# Side-chain changes in a minibinder against an HTH cro/C1-type domain-containing protein

The target is an HTH cro/C1-type domain-containing protein.

Target sequence: MTEQFSRWDSAEYLKTEEDMANYLDACMEEAGDDPAFIAKALGTIARARGMTQVARDAGLSRESLYRALSGEGNPEFGTILKVVKALGLKLHAST

Starting binder, the first parent: GLKELARSFAEGAVREVDPDSPRAREILDQFLAELEAAESPQEVAHLFRVFARILSRRSSAYAEYFRERIEVIDREAEEAERRQ

Structure prediction before any mutation:
């Protein structure tokens, strides 16, 4: 019998708002100039929170949320801000 | 290839620095899942740097482990992009 890699989803370590914030911060520091990567990072966080609940809290359909966070579109910045707020995160600028 | 190298370095980091940490295992498992889904060499390099940054905040031993290995991954990703 072959041991399997862990079966829970890829977002297992993203259980707290602190973990989610630290993950997004790391993504912004390393690839903040890559919109597709950042959109996908938000998607990872949203899946950890539950796509249906995030869509509701952001005022988006589930399909619109999926499309916005797929990394293949060019979502409006207002949409991104709604998602960030729905995830319980606050954007902060630093130098 | 590049994904195999990134996987080897990531598994090595947790094995060498944090072998008994459930938390480090969770972080590694997340990285490995995203690495498998990565669609370009640039995405692999970005994911590897994100993973390295997250672990390096846990201890300077991770930062030391990743210092040169990030450069190796970046170089290999650039080569893979060029061959595309």
């Amino acid at each position: 019998m072959t041991e399997q890699f862990s079966r829970w989803d890829s977002a297992e370590y993203l259980k707290t708002e602190e973990d989610m914030a630290n993950y997004l911060d790391a993504c912004m520091e390393e690839a903040g100039d890559d919109p597709a990567f950042i959109a996908k990072a938000l998607g990872t966080i949203a899946r950890a929170r539950g796509m249906t609940q995030v869509a509701r809290d952001a005022g988006l359909s589930r399909e619109s949320l999926y499309r916005a966070l797929s990394g293949e579109g060019n979502p409006e910045f207002g949409t991104i801000l709604k998602v960030v707020k729905a995830l319980g995160l606050k954007l902060h600028a630093s130098t | 290839g590049l994904k195999e190298l990134a996987r080897s370095f990531a598994e090595g980091a947790v094995r060498e620095v944090d072998p008994d940490s459930p938390r480090a295992r969770e972080i590694l498992d997340q990285f490995l899942a995203e690495l498998e889904a990565a669609e370009s060499p640039q995405e692999v390099a970005h994911l590897f740097r994100v993973f390295a940054r997250i672990l390096s905040r846990r201890s300077s031993a991770y930062a030391e482990y990743f210092r040169e290995r990030i450069e190796v991954i970046d170089r290999e990703a650039e080569e893979a992009e060029r061959r595309q």

All structures here are computed, so every effect on binding is a prediction and not a measurement.

## Trial 1: p.Glu26Lys/p.Gln30Tyr

This pair of changes in binder helix 2 ranks lower than the parent and is dropped. Both positions touch target Tyr13 before and after. Binder Glu34 trades its hydrogen bond to target Tyr23 for a salt bridge with target Arg47. The cost cannot be assigned to either change alone.

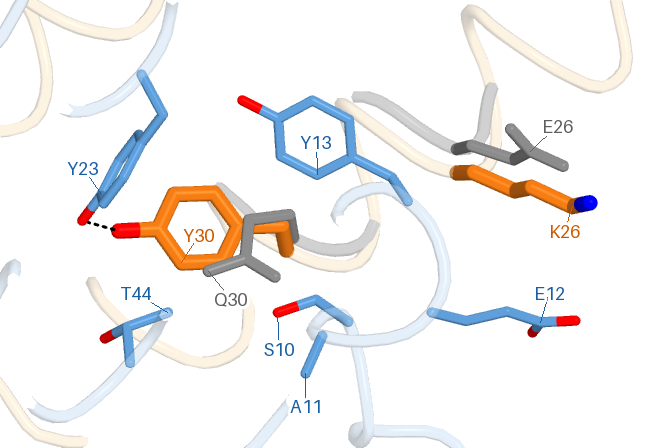
p.Glu26Lys/p.Gln30Tyr near target Glu12, Tyr13 and Tyr23, with old side chains in gray, new ones in orange and target residues in blue. Each close-up shows one of several predicted models, with close polar atoms joined by dashes; the text counts only contacts that most of the models share.

## Trial 2: p.Arg23Lys

The Lys23 variant is expected to be a stronger binder and becomes the parent. In helix 2, arginine forms a salt bridge with target Asp19, rests against target Tyr13 and hydrogen-bonds to that residue's backbone. Lysine keeps only the salt bridge. The lost contacts do not explain the gain, although the smaller charged group may fit more easily beside Asp19.

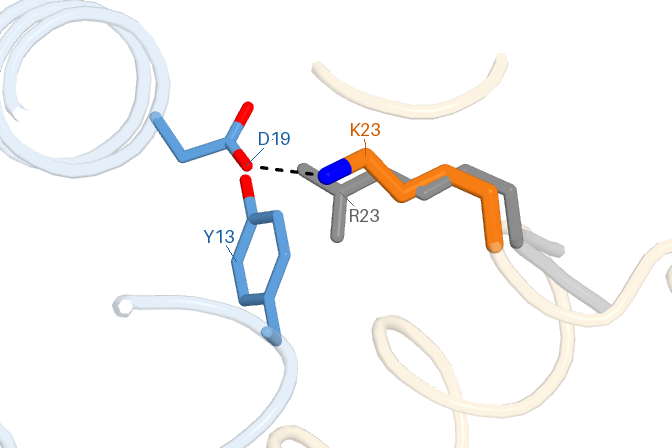
p.Arg23Lys with target Tyr13 and Asp19.

## Trial 3: p.Ile27Phe

Phenylalanine at this helix 2 position is expected to hurt greatly, so Ile27 stays. Isoleucine lies against target Tyr13, while the larger ring also reaches target Tyr23, and the binder shifts. Binder Lys23 and Arg58 now meet target Trp8, but binder Glu26 and Ile54 lose Tyr13. The ring appears too bulky for the original arrangement.

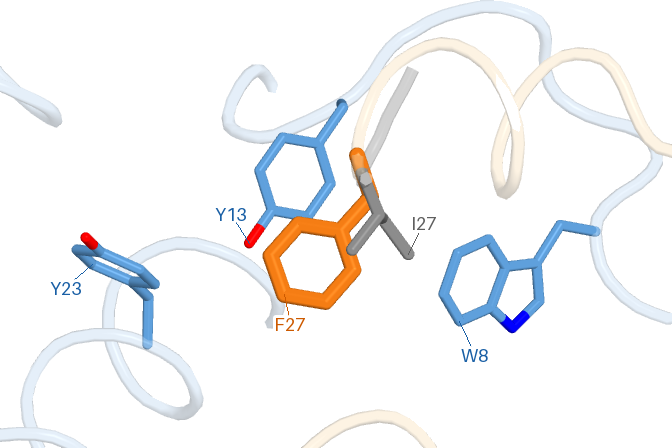
p.Ile27Phe with target Trp8, Tyr13 and Tyr23, the old binder overlaid on the new pose.

## Trial 4: p.Ile27Ser

With serine here the design ranks far lower, and the parent stands. The small polar side chain loses isoleucine's contact with target Tyr13, and a new salt bridge between binder Arg53 and target Glu29 does not compensate. Together with the phenylalanine result, this suggests that position 27 needs a medium-sized nonpolar group.

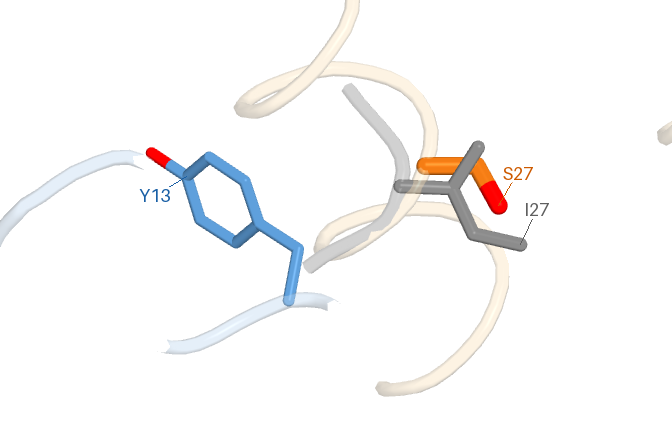
p.Ile27Ser beside target Tyr13.

## Trial 5: p.Glu34His

The His34 variant is expected to be a much weaker binder and is set aside. Like glutamate, histidine hydrogen-bonds from helix 2 to target Thr44, and its ring also presses against Thr44 and target Tyr23. Meanwhile, binder Ile54 loses touch with target Tyr13. A flexible acid may suit this site better than a ring, particularly with target Arg47 nearby.

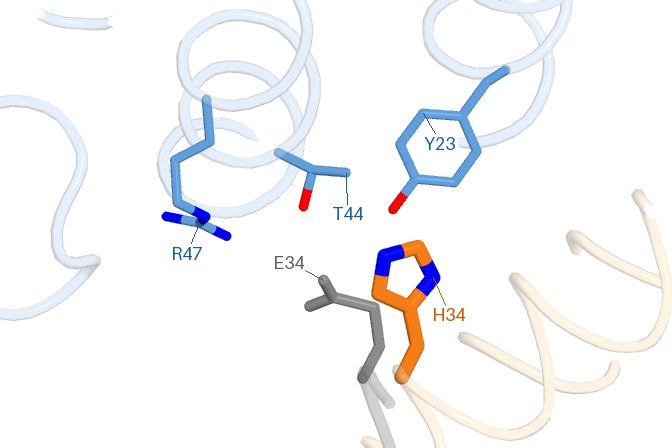
p.Glu34His with target Tyr23, Thr44 and Arg47.

## Trial 6: p.Lys23Arg/p.Glu34Arg

Together these changes rank far lower, and neither is kept. Arg23 retains the salt bridge to target Asp19 and regains contact with target Tyr13. Arg34 preserves the hydrogen bond to target Thr44, lies against that residue and adds a hydrogen bond to target Tyr23. Trial 2 already favors lysine at position 23, so Arg34 need not account for the whole loss, but its positive charge may sit poorly near target Lys40 and Arg47.

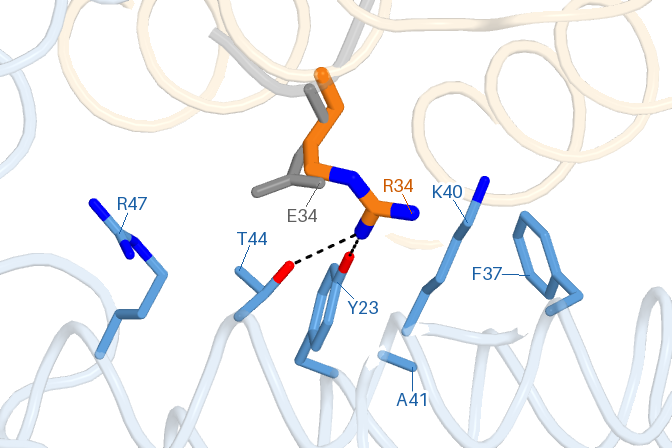
p.Glu34Arg with target Tyr23, Lys40, Thr44 and Arg47.

## Trial 7: p.Arg49Thr

This helix 3 change leaves the ranking about level and is not adopted. Threonine still touches target Glu30 but cannot form arginine's salt bridge with it. Binder His46 now meets and hydrogen-bonds to Glu30, and binder Arg53 gains a salt bridge with target Glu29. Arg53 also loses target Ala26, and binder Glu43 loses target Phe37. These gains and losses may roughly cancel.

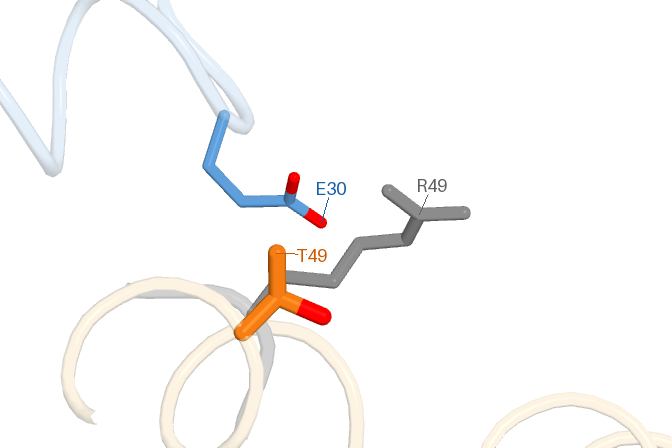
p.Arg49Thr beside target Glu30.

## Trial 8: p.Leu47Glu

A glutamate at position 47 is expected to hurt severely, and leucine is retained. Both side chains reach from helix 3 to target Phe37, though binder Glu43 loses its own contact with that ring in the variant. The likely cost is placing a carboxylate, which favors water, against a nonpolar surface.

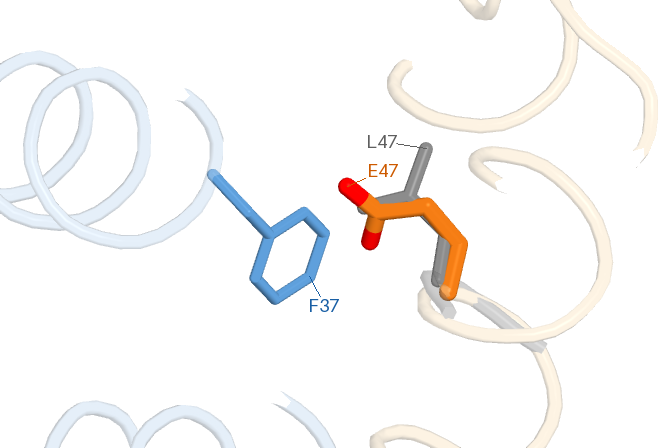
p.Leu47Glu beside target Phe37.

## Trial 9: p.His46Tyr/p.Val50His

The double variant ranks far below the parent and is discarded. In the parent's helix 3, His46 touches target Ala31, Asp34 and Phe37, while Val50 nestles among target Tyr23, Ala26, Cys27, Glu30 and Phe37. The variant has no reliably modeled placement, so its contacts are unknown. Crowding by the larger side chains is plausible, but their effects cannot be separated.

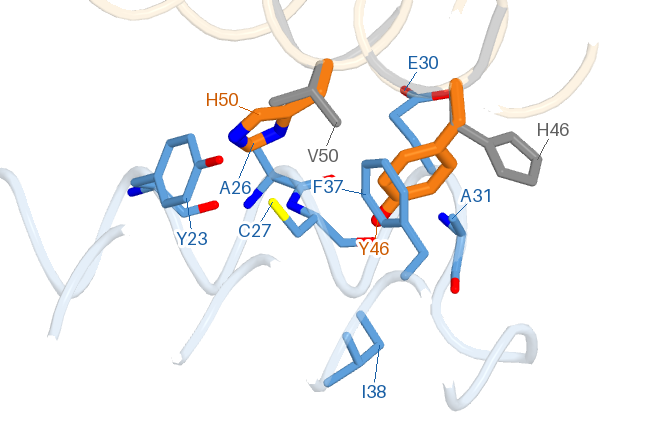
p.His46Tyr/p.Val50His overlaid on the parent's pose, with target Tyr23, Ala26, Cys27, Glu30, Ala31 and Phe37.

## Trial 10: p.Lys23Tyr

Tyrosine at position 23 is expected to give a weaker binder and is not carried forward. It touches and hydrogen-bonds to target Asp19, replacing lysine's salt bridge, while binder Gln30 loses contact with target Tyr13. A neutral hydrogen bond seems an incomplete substitute for the charge pair.

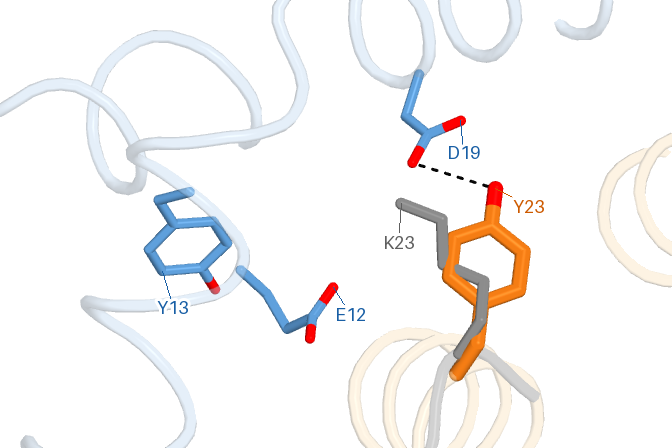
p.Lys23Tyr with target Glu12, Tyr13 and Asp19.

## Trial 11: p.Lys23Asn

The asparagine variant ranks far lower, so Lys23 remains. Short and neutral, Asn23 loses the link to target Asp19 and only grazes target Tyr13. The variants at this position suggest that reaching Asp19 matters, and that lysine's flexible chain and compact positive tip do it best.

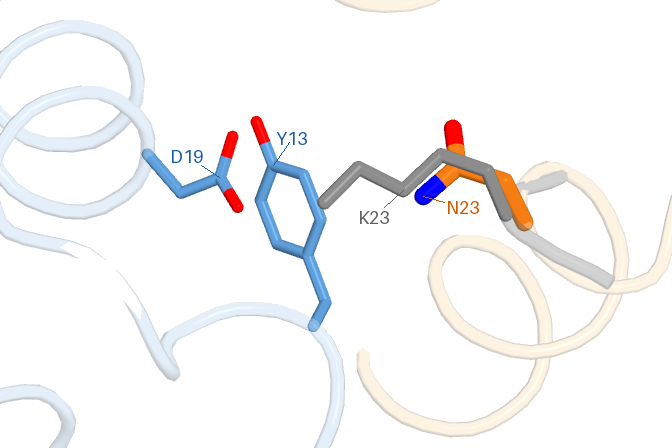
p.Lys23Asn with target Tyr13 and Asp19.

## Trial 12: p.Glu39Asp/p.Glu43Asp

Shortening both acids is expected to make little difference, and the parent is unchanged. In the loop before helix 3, Asp39 gives up glutamate's salt bridge with target Lys40 but also escapes the like charge of target Glu72. In helix 3, Asp43 keeps its salt bridge to Lys40, loses target Phe37 and comes close to the negative charge of target Asp34. The pair appears tolerant of this reshuffling.

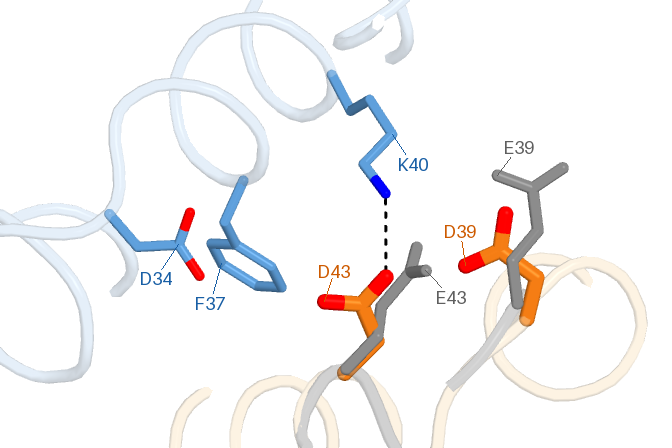
p.Glu39Asp/p.Glu43Asp with target Asp34, Phe37 and Lys40.

## Trial 13: p.Ala45Arg/p.His46Lys

These helix 3 changes are expected to help, and both enter the parent. Neither alanine nor arginine at position 45 contacts the target consistently. Lys46 keeps histidine's contacts with target Ala31 and Phe37 and turns a simple contact with target Asp34 into a salt bridge. That charge pair is a plausible source of the gain, but a contribution from Arg45 cannot be excluded.

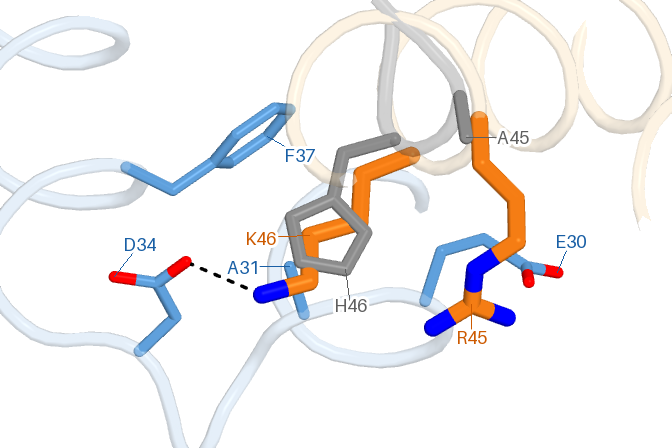
p.Ala45Arg/p.His46Lys with target Glu30, Ala31, Asp34 and Phe37.

## Trial 14: p.Ala10Met

With methionine in helix 1 the design ranks higher and becomes the parent. Position 10 has no lasting contact with the target in either form. Elsewhere, binder Glu26 now touches target Ala11, and binder Phe51 meets target Tyr23. The effect is presumably indirect, perhaps because the larger nonpolar side chain adjusts how the binder's helices fit together.

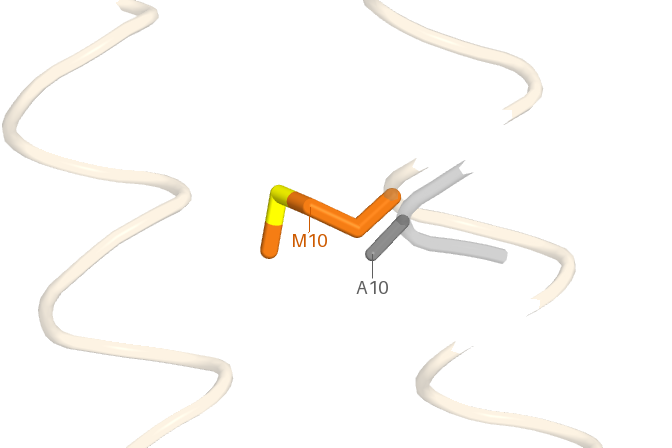
p.Ala10Met, with no target residue near enough to be drawn.

## Trial 15: p.Val50Asn

The Asn50 variant is expected to be a far weaker binder and is dropped. Valine sits against target Ala26, Cys27, Glu30 and Phe37, whereas the variant cannot be placed on the target with confidence. Asparagine is close to valine in size, so its polar amide probably suits this largely nonpolar patch poorly. The same reasoning could apply to the histidine in trial 9.

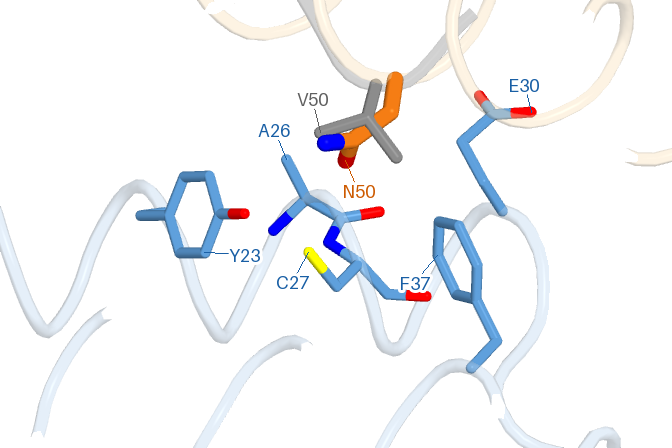
p.Val50Asn with target Tyr23, Ala26, Cys27, Glu30 and Phe37.

## Trial 16: p.Gln30Glu/p.Glu34Arg

This combination is expected to hurt, and both changes are left behind. Glu30 of the binder keeps glutamine's contact with target Tyr13 and also reaches target Thr44. In this parent, binder Glu34 rests against and hydrogen-bonds to target Tyr23; Arg34 hydrogen-bonds to both Tyr23 and Thr44 but no longer lies against the ring. Every variant lacking Glu34 ranks lower, consistent with a preference for the acid, although arginine is never tested alone.

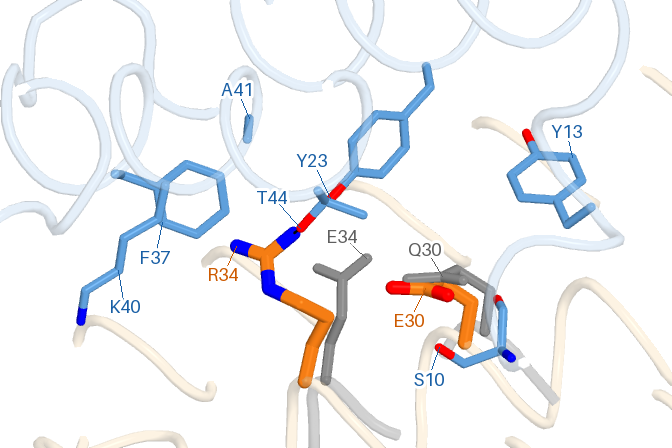
p.Gln30Glu/p.Glu34Arg with target Tyr13, Tyr23, Lys40 and Thr44.

## Trial 17: p.Ser21Asp/p.Glu79Arg

The ranking barely moves with these changes, and they are not taken up. Position 21 lies in a binder loop and position 79 in helix 4. Neither contacts the target steadily before or after, which fits the neutral result.

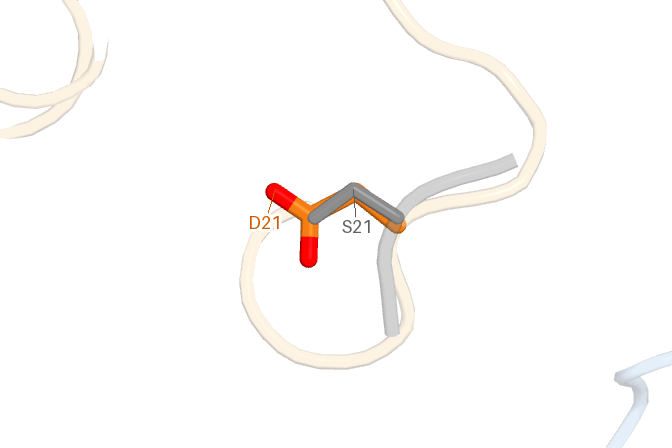
p.Ser21Asp, with no target residue near enough to be drawn.

## Trial 18: p.Arg57Lys

Lysine at this helix 3 position is expected to bind about as well as arginine, and the parent is retained. Arg57 forms a salt bridge with target Asp25, whereas Lys57 has no stable partner on the target. That bridge therefore seems to contribute little.

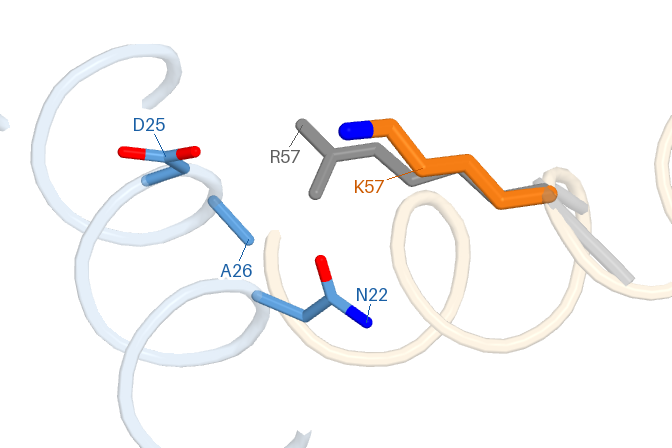
p.Arg57Lys with target Asn22, Asp25 and Ala26.

## Final design

The best design is the parent from trial 14, carrying p.Ala10Met/p.Arg23Lys/p.Ala45Arg/p.His46Lys. It ranks far higher than the starting binder, and its interface is modeled with confidence.

Final sequence: GLKELARSFMEGAVREVDPDSPKAREILDQFLAELEAAESPQEVRKLFRVFARILSRRSSAYAEYFRERIEVIDREAEEAERRQ

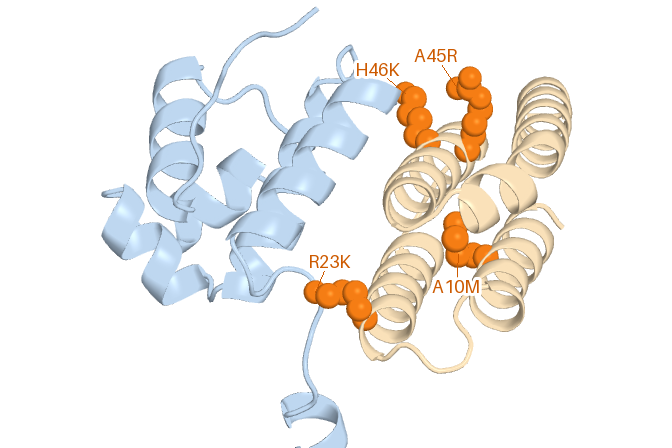
The final complex, with the target in pale blue, the binder in pale orange and side chains that differ from the start as orange spheres.

## What the target wants from a binder

The predictions favor a nonpolar center supplied by binder helices 2 and 3. Ile27 meets target Tyr13, Leu47 covers target Phe37, and Val50 fits among target Ala26, Cys27, Glu30 and Phe37. Binder Phe51 and Ile54, which are not varied, add contact with target Tyr23. Small to medium aliphatic side chains suit positions 27, 47 and 50.

Around this center, the predictions favor binder Lys23 opposite target Asp19 and binder Glu34 beside target Tyr23. They also favor Lys46 opposite target Asp34, tested only together with Arg45, and methionine at position 10, away from the interface. The salt bridges from binder positions 39, 49 and 57 appear more dispensable.

The changes to avoid, on these predictions, are polar or charged groups at positions 27, 47 and 50, a bulky ring at 27, a neutral residue at 23 and loss of the acid at 34. Extra contacts alone are a poor guide, since several variants gain them and still rank lower.